# An antibody Fv against an NTF2 family protein, side chain by side chain

The starting design is an antibody Fv that sits across several strands of its target and reaches over to a helix and an adjoining loop. The target is a nuclear transport factor 2 (NTF2) family protein from Geovibrionaceae, or possibly one domain of it.

Target sequence: MTETLTPSEIIQFRAECYRNLDGRGVFSLYSERSELCRFFSEESFHDHFSRQTAGSTHAGVKIVSEQCKGGLAEVKYIEYIHEGALLVSYYSKTALVTEDGQWKILRESREMRKNAITT

Starting design: VH: EVQLVQSGAEVKKPGESLKISCKGSGYTFTKFDIGWVRQMPGKGLEWMGMIDPSDSQTYYSEKFKVQVTISADKSISTAYLQWSSLKASDTAMYYCARLVVRKEYILDYWGQGTLVTVSS VL: DIVMTQTPLSLSVTPGQPASISCRSSQSPDDQHDFISPHWYLQKPGQSPQLLIYEVSNRASGVPDRFSGSGSGTDFTLKISRVEAEDVGVYYCMQEEFFELTFGQGTKVEIK

Predicted structure:
Amino acid sequence: MTETLTPSEIIQFRAECYRNLDGRGVFSLYSERSELCRFFSEESFHDHFSRQTAGSTHAGVKIVSEQCKGGLAEVKYIEYIHEGALLVSYYSKTALVTEDGQWKILRESREMRKNAITT
Amino acid sequence: EVQLVQSGAEVKKPGESLKISCKGSGYTFTKFDIGWVRQMPGKGLEWMGMIDPSDSQTYYSEKFKVQVTISADKSISTAYLQWSSLKASDTAMYYCARLVVRKEYILDYWGQGTLVTVSS
Amino acid sequence: DIVMTQTPLSLSVTPGQPASISCRSSQSPDDQHDFISPHWYLQKPGQSPQLLIYEVSNRASGVPDRFSGSGSGTDFTLKISRVEAEDVGVYYCMQEEFFELTFGQGTKVEIK
Repeated sequence: MTETLTPSEIIQFRAECYRNLDGRGVFSLYSERSELCRFFSEESFHDHFSRQTAGSTHAGVKIVSEQCKGGLAEVKYIEYIHEGALLVSYYSKTALVTEDGQWKILRESREMRKNAITT
Repeated sequence: EVQLVQSGAEVKKPGESLKISCKGSGYTFTKFDIGWVRQMPGKGLEWMGMIDPSDSQTYYSEKFKVQVTISADKSISTAYLQWSSLKASDTAMYYCARLVVRKEYILDYWGQGTLVTVSS
Repeated sequence: DIVMTQTPLSLSVTPGQPASISCRSSQSPDDQHDFISPHWYLQKPGQSPQLLIYEVSNRASGVPDRFSGSGSGTDFTLKISRVEAEDVGVYYCMQEEFFELTFGQGTKVEIK
């Protein structure tokens, strides 16, 4: 059957989940082997998510590149986040794996950008 | 307490098959990938590939993709490395290692190694 | 294909003296958006490799504080502030990129 979302669409959907305050939606995008799922249960993530989002909001994503090889993927992208009164941007890299025919986030890293110009 | 225990040394002839094992204990086996690393006599470490024991998805380094088979039996917490037809050039020490997912994969615990000698 | 280049390949050290090992990644320097986060492994004589430093500078459990890692971009360094007899072995840096793990050639550390 057609996979519902591509690796890049998973990243974009996560941003939408943050904007809609949908912590269960965020959690559902992560692989069981991810650090997030090892550290949190769905319920403890829901609590963490509620506290984490107080004072920052996700402002958008710009996909830079996506590469796929079999059931493995990597997406590089720019994230924009309101942290109080500031709009901060990050260069992010996320690795994904397939689980039961769906792309799931395995791991991610990010670095604050020195130049945060976007379209 | 985390341990990876590998099967014992093997002496084989070219053309023979071989399956070596790596048994994990002291942790939930299906929560971590298992990787295999080759070390030829007097040489450095070479990445061979890995397996997710929960669903048996495997990922091979390009060099080893058609030369070996990586498998696992999660019911007995064991991963395997297997050749259908050994060559003399397969003579090496083979290590299994547990992969921990962080920003990158990290090999945090290693088995003791299995020496495979292939000679006529 | 990424190549991890270690320098030197062999090092003889008087006990109690410092040692320094360099590791350089061949990953493109024009990629200003990526960062490289290598790990260090030690293989003592007759033993399997063991994790020493992860993600540039973090010591693995049980690793003495005389070991330190540093670096950025494509250039990384492992330092031993005072080499002891049990530090003899081959040191490997390793980088993972897109699920491919690449080891350096190894640096053999010996006691004079």

Binder residues carry H: for the heavy chain or L: for the light chain, and target residues have no prefix. Numbering runs sequentially along each chain instead of following an antibody scheme.

The light chain's CDR-L1 and CDR-L3 loops lie against the strands. On the heavy side, CDR-H3 spans the strand around Arg107 and the helix bearing Glu35 and Arg38, while CDR-H1 and CDR-H2 meet the loop residue Arg33.

All structures here are modeled, and every verdict on binding is a prediction drawn from them, not a measurement. Each variant makes one substitution in the running best, initially the starting design, and is compared with it.

## CDR-L3 and CDR-H3 on the strands

What happens when L:F98G removes a side chain from CDR-L3? The variant comes out far behind in the prediction. L:Phe98 lies across target Gln67, Cys68, Lys69, Leu72, Ala73 and Glu74. Glycine has nothing to cover that surface with and makes a loop more flexible. Either effect could explain the loss, though the model cannot place this variant reliably.

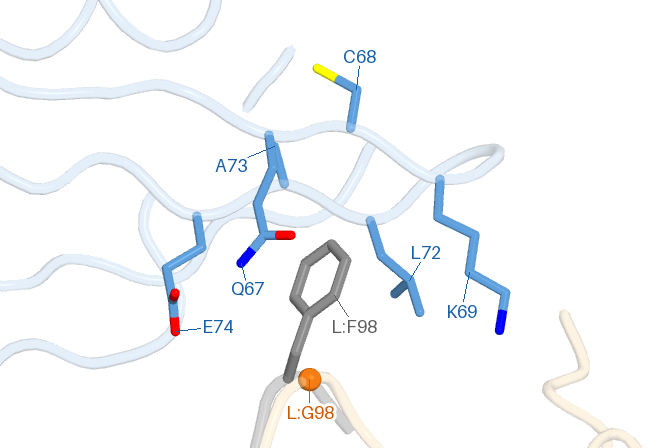
L:F98G laid onto the earlier design's pose, with the old side chain in gray, the new residue in orange and target residues including Gln67, Lys69, Leu72 and Glu74 in blue. Dashes in these pictures mark polar contacts in a single prediction; the text follows the consensus of the predictions, so the two can differ.

How does arginine fare next door, in L:F99R? It is predicted to be strongly deleterious. L:Phe99 rests on a hydrophobic patch made of Leu72, Ala95, Val97 and Leu106. No dependable structure emerges for the variant, but a charged side chain would probably pay to shed its water there and find little to pair with.

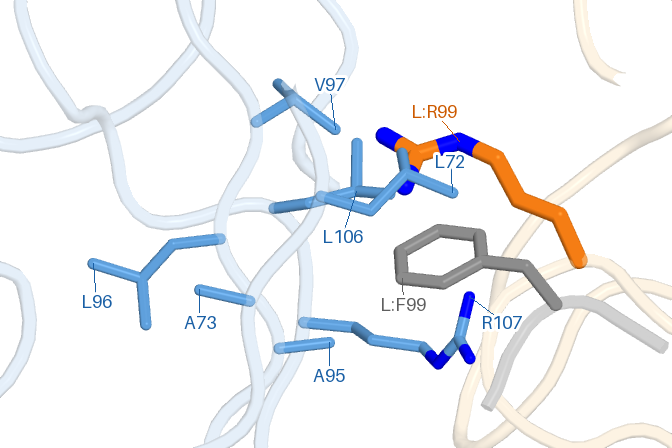
L:F99R superimposed on the earlier design's pose, near target Leu72, Ala95, Val97 and Leu106.

What does reversing a charge in CDR-H3 do, with H:K103D? It is predicted to diminish binding. H:Lys103 hydrogen bonds through its backbone to Arg107 and leans on Ser109. The variant's placement is uncertain, so the cause is too: aspartate may be too short to keep that packing, or its negative charge may suit the site less.

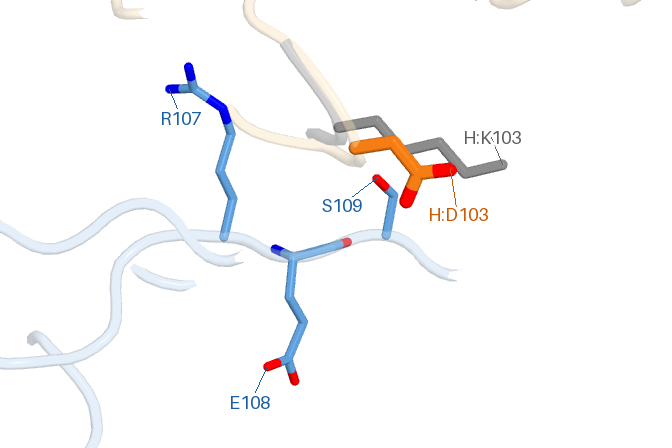
H:K103D beside target Arg107, Glu108 and Ser109.

Can leucine stand in for a ring, as in L:F98L? This variant underperforms in silico, though less severely than the glycine version. Leucine remains hydrophobic but lacks the broad face that L:Phe98 spreads from Gln67 to Glu74. Its own contacts cannot be read with confidence, yet the order of phenylalanine, leucine and glycine suggests that coverage matters.

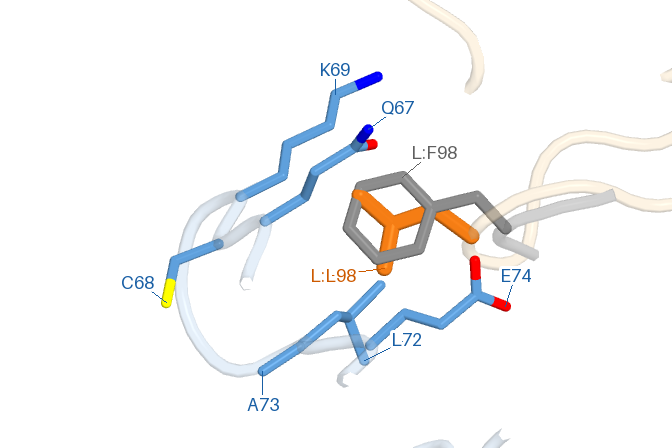
L:F98L with target Gln67, Cys68, Lys69, Leu72, Ala73 and Glu74.

What about a larger residue in CDR-H3, with H:V101Y? By the model, the variant is less likely to bind. H:Val101 nestles against Leu106 and Arg107 while its backbone hydrogen bonds to Arg38, linking strand and helix. Tyrosine may be too bulky for that junction, although there is no trustworthy pose to confirm it.

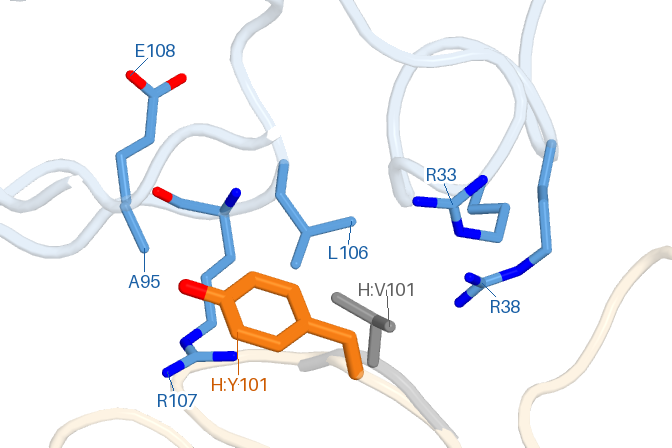
H:V101Y laid onto the earlier design's pose, among target Arg33, Arg38, Leu106 and Arg107.

And if the CDR-H3 lysine is cut back to glycine, in H:K103G? The substitution is predicted to be deleterious, and the binding geometry is left unresolved. Since glycine and aspartate both fall behind, an added negative charge cannot be the whole explanation. More likely the lysine itself contributes, through its charge, its packing on Ser109 or its support of the backbone that meets Arg107.

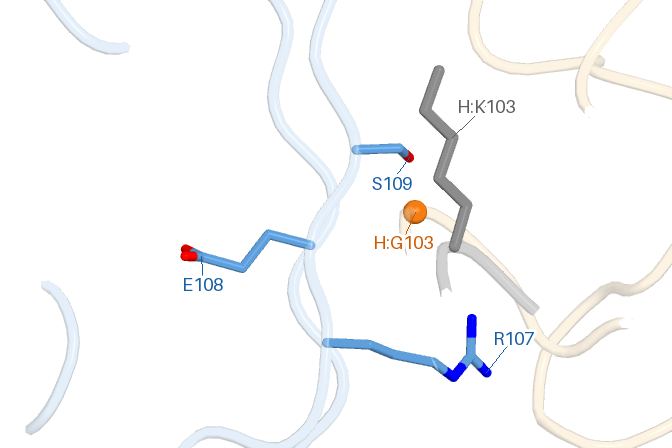
H:K103G next to target Arg107, Glu108 and Ser109.

## CDR-L1 around Tyr91

What does proline do in CDR-L1, with L:Q32P? It is predicted to boost binding. L:Gln32 has no consistent contact with the target, whereas L:Pro32 sits against Tyr91. Its neighbor L:His33, already touching Tyr91, now also packs against Lys76 and Ser92 and hydrogen bonds to the backbone of Tyr77.

Proline pairs well with aromatic rings and restricts the backbone, so it plausibly holds the loop in a shape that presents the histidine to the strands. L:Q32P is carried forward in the running best.

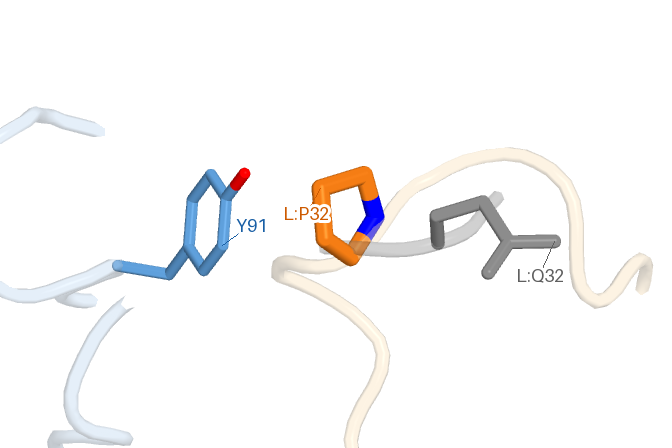
L:Q32P alongside target Tyr91.

How does swapping that histidine for phenylalanine, L:H33F, compare? It is predicted to be neutral, so histidine stays. Phenylalanine keeps the packing with Lys76, Tyr91 and Ser92 and extends it to Val64, Tyr77 and Ile78, but its ring cannot hydrogen bond to the Tyr77 backbone. The extra nonpolar contact seems roughly to offset the lost bond.

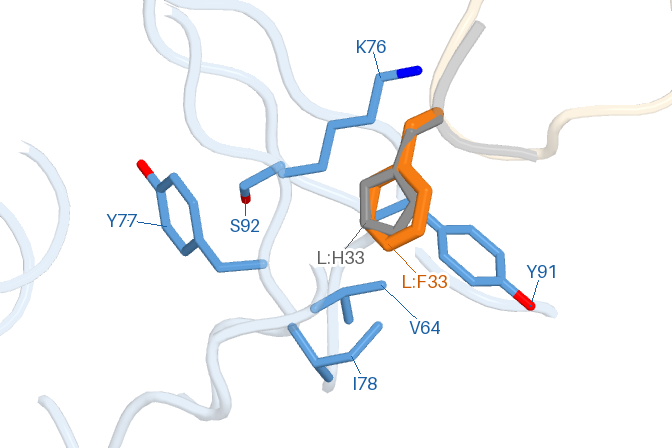
L:H33F amid target Val64, Lys76, Tyr77, Ile78, Tyr91 and Ser92.

## CDR-H2 near Glu32 and Leu72

Does a positive charge in CDR-H2, from H:S54K, change anything? The variant comes out about level in the prediction and is not kept. H:Ser54 has no stable partner on the target, while lysine reaches Glu32 and forms a salt bridge. Such a pair may earn little once the costs of displacing water and immobilizing a long side chain are paid.

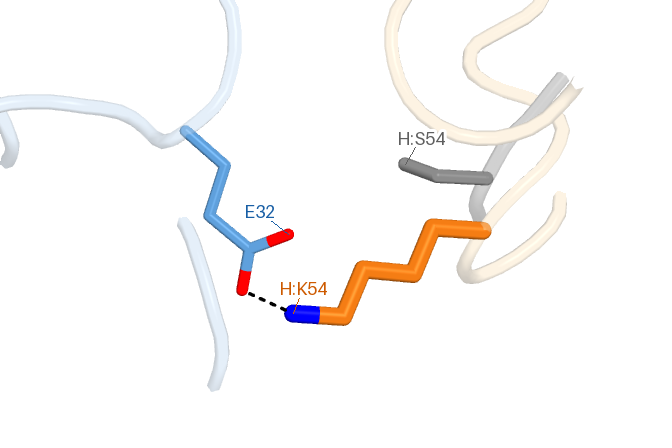
H:S54K with target Glu32.

What is a hydroxyl worth, judging by H:Y59F? Removing it leaves predicted binding essentially unchanged. Tyrosine and phenylalanine both rest on Leu72, which suggests that the ring supplies the contact and the hydroxyl is dispensable. The running best retains H:Tyr59.

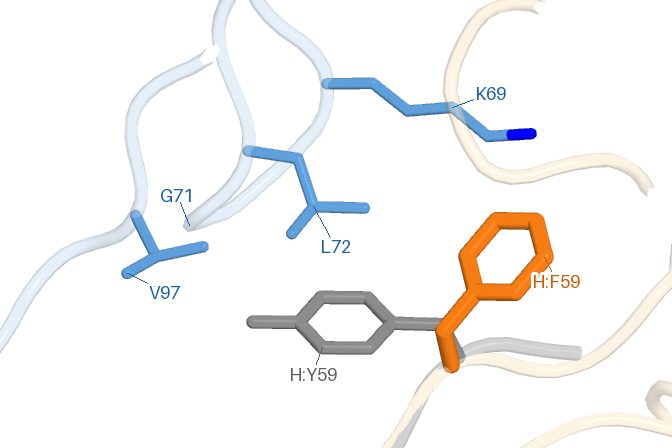
H:Y59F near target Lys69, Gly71, Leu72 and Val97.

## The hydrophobic patch and the helix

How does an acid fare in CDR-L3, with L:F99D? It underperforms badly in silico, and the model settles on no reliable arrangement. Aspartate replaces the ring covering the patch around Leu72, Val97 and Leu106 with a small, strongly hydrated group. With arginine also far behind, the likely problem is trading a hydrophobic ring for a charge of either sign.

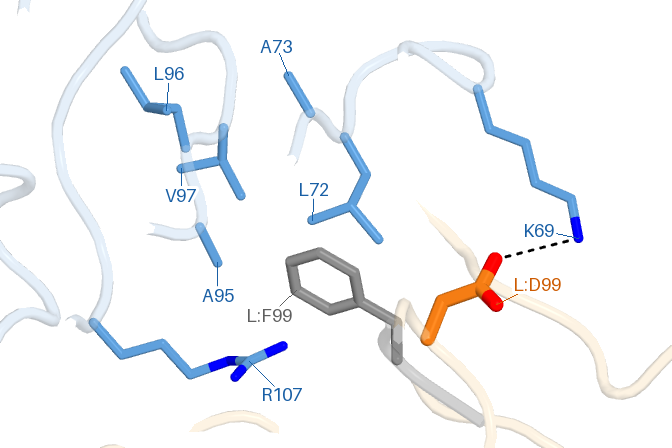
L:F99D with target Leu72, Ala73, Ala95 and Val97.

What comes of putting tryptophan into CDR-H3, as H:R102W? It is predicted to diminish binding sharply. H:Arg102 forms a salt bridge with Glu35 on the helix. Tryptophan lies against Glu35 and Arg38 but cannot pair charges. The H:Val101 backbone bond to Arg38 also disappears, along with a hydrogen bond from H:Gln57 to Thr98 and the packing of H:Asp33 on Arg33.

There are gains: H:Glu104 packs against Arg107 and forms a salt bridge with it, and the L:His33 backbone bonds to Lys93. They apparently fall well short of replacing the arginine and the contacts lost with it.

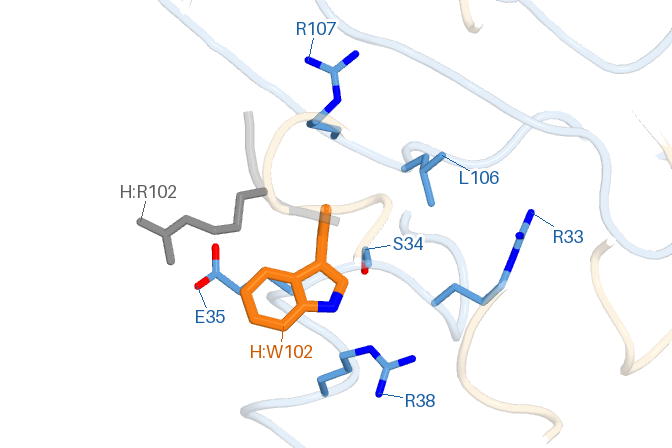
H:R102W beside target Arg33, Glu35, Arg38 and Arg107.

## The light chain along the strands

Can a branched side chain serve in CDR-L1, with L:H33I? The variant comes out behind in the prediction. Isoleucine touches Val64, Lys76, Tyr77 and Tyr91 but gives up Ser92 and the bond to the Tyr77 backbone. Elsewhere, the L:Phe35 backbone gains a bond to Lys93, while L:Asp34 loses its salt bridge to that lysine and H:Gln57 its bond to Thr98. Given that phenylalanine holds level, a flat ring probably fits here better than a branched chain.

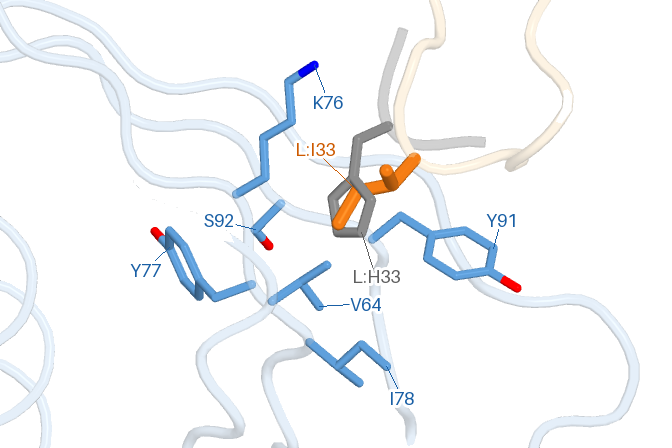
L:H33I among target Val64, Lys76, Tyr77, Tyr91 and Ser92.

What follows from neutralizing the next residue, with L:D34N? The variant is about as likely to bind, by the model, and aspartate is retained. L:Asp34 forms salt bridges with Lys76 and Lys93, which asparagine only grazes. Meanwhile H:Tyr59 picks up Lys69, and L:His33 bonds to the Ser92 backbone and, through its own backbone, to Lys93. These additions may compensate for the missing charge.

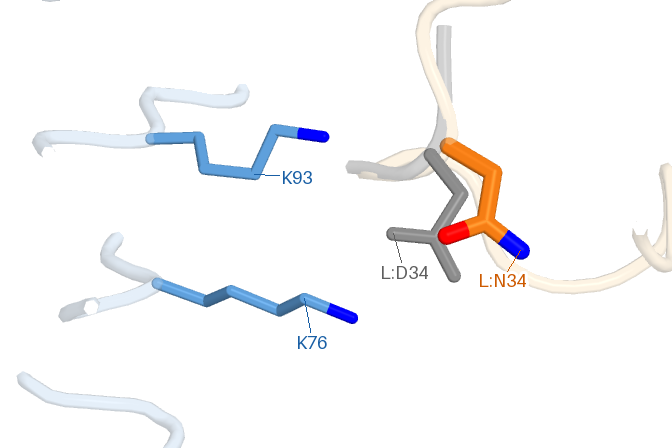
L:D34N with target Lys76 and Lys93.

How does L:F98L behave now that L:Pro32 is in place? Again it is predicted to be deleterious, and this time its contacts can be read. Phenylalanine covers Gln67, Lys69, Leu72, Ala73 and Glu74, whereas leucine reaches only Ala73. Also lost are the H:Glu62 salt bridge to Lys69, the H:Gln57 bond to Thr98 and the L:Phe99 contact with Ala95. The ring appears both to cover the strands and to help seat other binder residues.

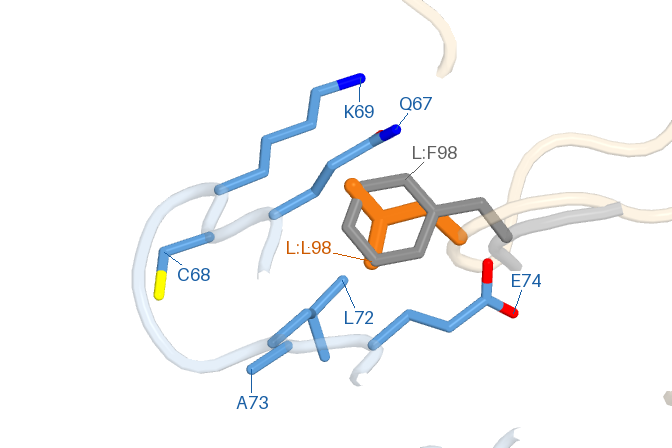
L:F98L shown with target Gln67, Lys69, Leu72, Ala73 and Glu74.

## CDR-H2 at the Glu32 and Arg33 loop

What happens when H:D52Y exchanges an acid for an aromatic ring? The variant outperforms the running best in silico and takes its place. H:Asp52 packs against Arg33 and forms a salt bridge with it. Tyrosine gives up the bridge, but lies along both Glu32 and Arg33 and hydrogen bonds to Glu32.

Nearby, H:Ser54 gains a hydrogen bond to Glu32, and H:Gln57 bonds to Arg33 and the Gly71 backbone. L:Phe99 loses touch with Ala95, and H:Asp33 stops packing on Arg33 while keeping its salt bridge. With that arginine still paired, a neutral ring may suit the loop better than another acid close to Glu32.

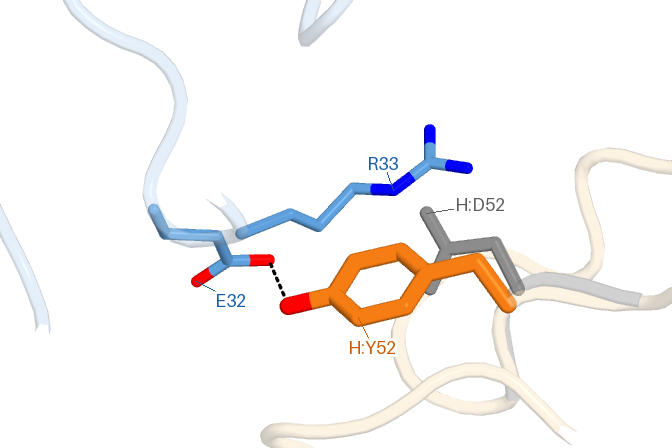
H:D52Y against target Glu32 and Arg33.

## The interface as a whole

The overall best design combines L:Q32P and H:D52Y. It comes out far ahead of the starting design in the prediction, and its interface is modeled with confidence.

Final design: VH: EVQLVQSGAEVKKPGESLKISCKGSGYTFTKFDIGWVRQMPGKGLEWMGMIYPSDSQTYYSEKFKVQVTISADKSISTAYLQWSSLKASDTAMYYCARLVVRKEYILDYWGQGTLVTVSS VL: DIVMTQTPLSLSVTPGQPASISCRSSQSPDDPHDFISPHWYLQKPGQSPQLLIYEVSNRASGVPDRFSGSGSGTDFTLKISRVEAEDVGVYYCMQEEFFELTFGQGTKVEIK

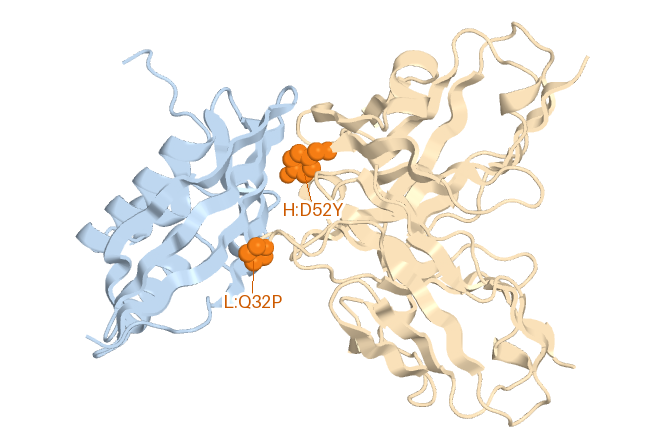
The whole final complex, with the target in pale blue, the binder in pale orange and the side chains changed by L:Q32P and H:D52Y as orange spheres.

On the strands, the predictions favor broad hydrophobic rings in CDR-L3: L:Phe98 over the surface from Gln67 to Glu74, and L:Phe99 on Leu72, Val97 and Leu106. Near Tyr91 they favor L:Pro32 followed by a flat ring, either histidine or phenylalanine.

In CDR-H3, the model prefers compact H:Val101, positively charged H:Arg102 opposite Glu35, and long H:Lys103 beside Ser109. At the Glu32 and Arg33 loop it prefers H:Tyr52, which can both pack and hydrogen bond. There is latitude elsewhere, since H:S54K, H:Y59F and L:D34N are each predicted to be neutral.

The predictions argue against shrinking L:Phe98, putting a charge in place of L:Phe99, or replacing L:His33 with a branched side chain. They also disfavor a bulky ring in place of H:Val101 or H:Arg102, and a short residue in place of H:Lys103. The substitutions predicted to be beneficial share a pattern: each makes a new contact of its own while neighboring residues in the same loop also engage the target more fully.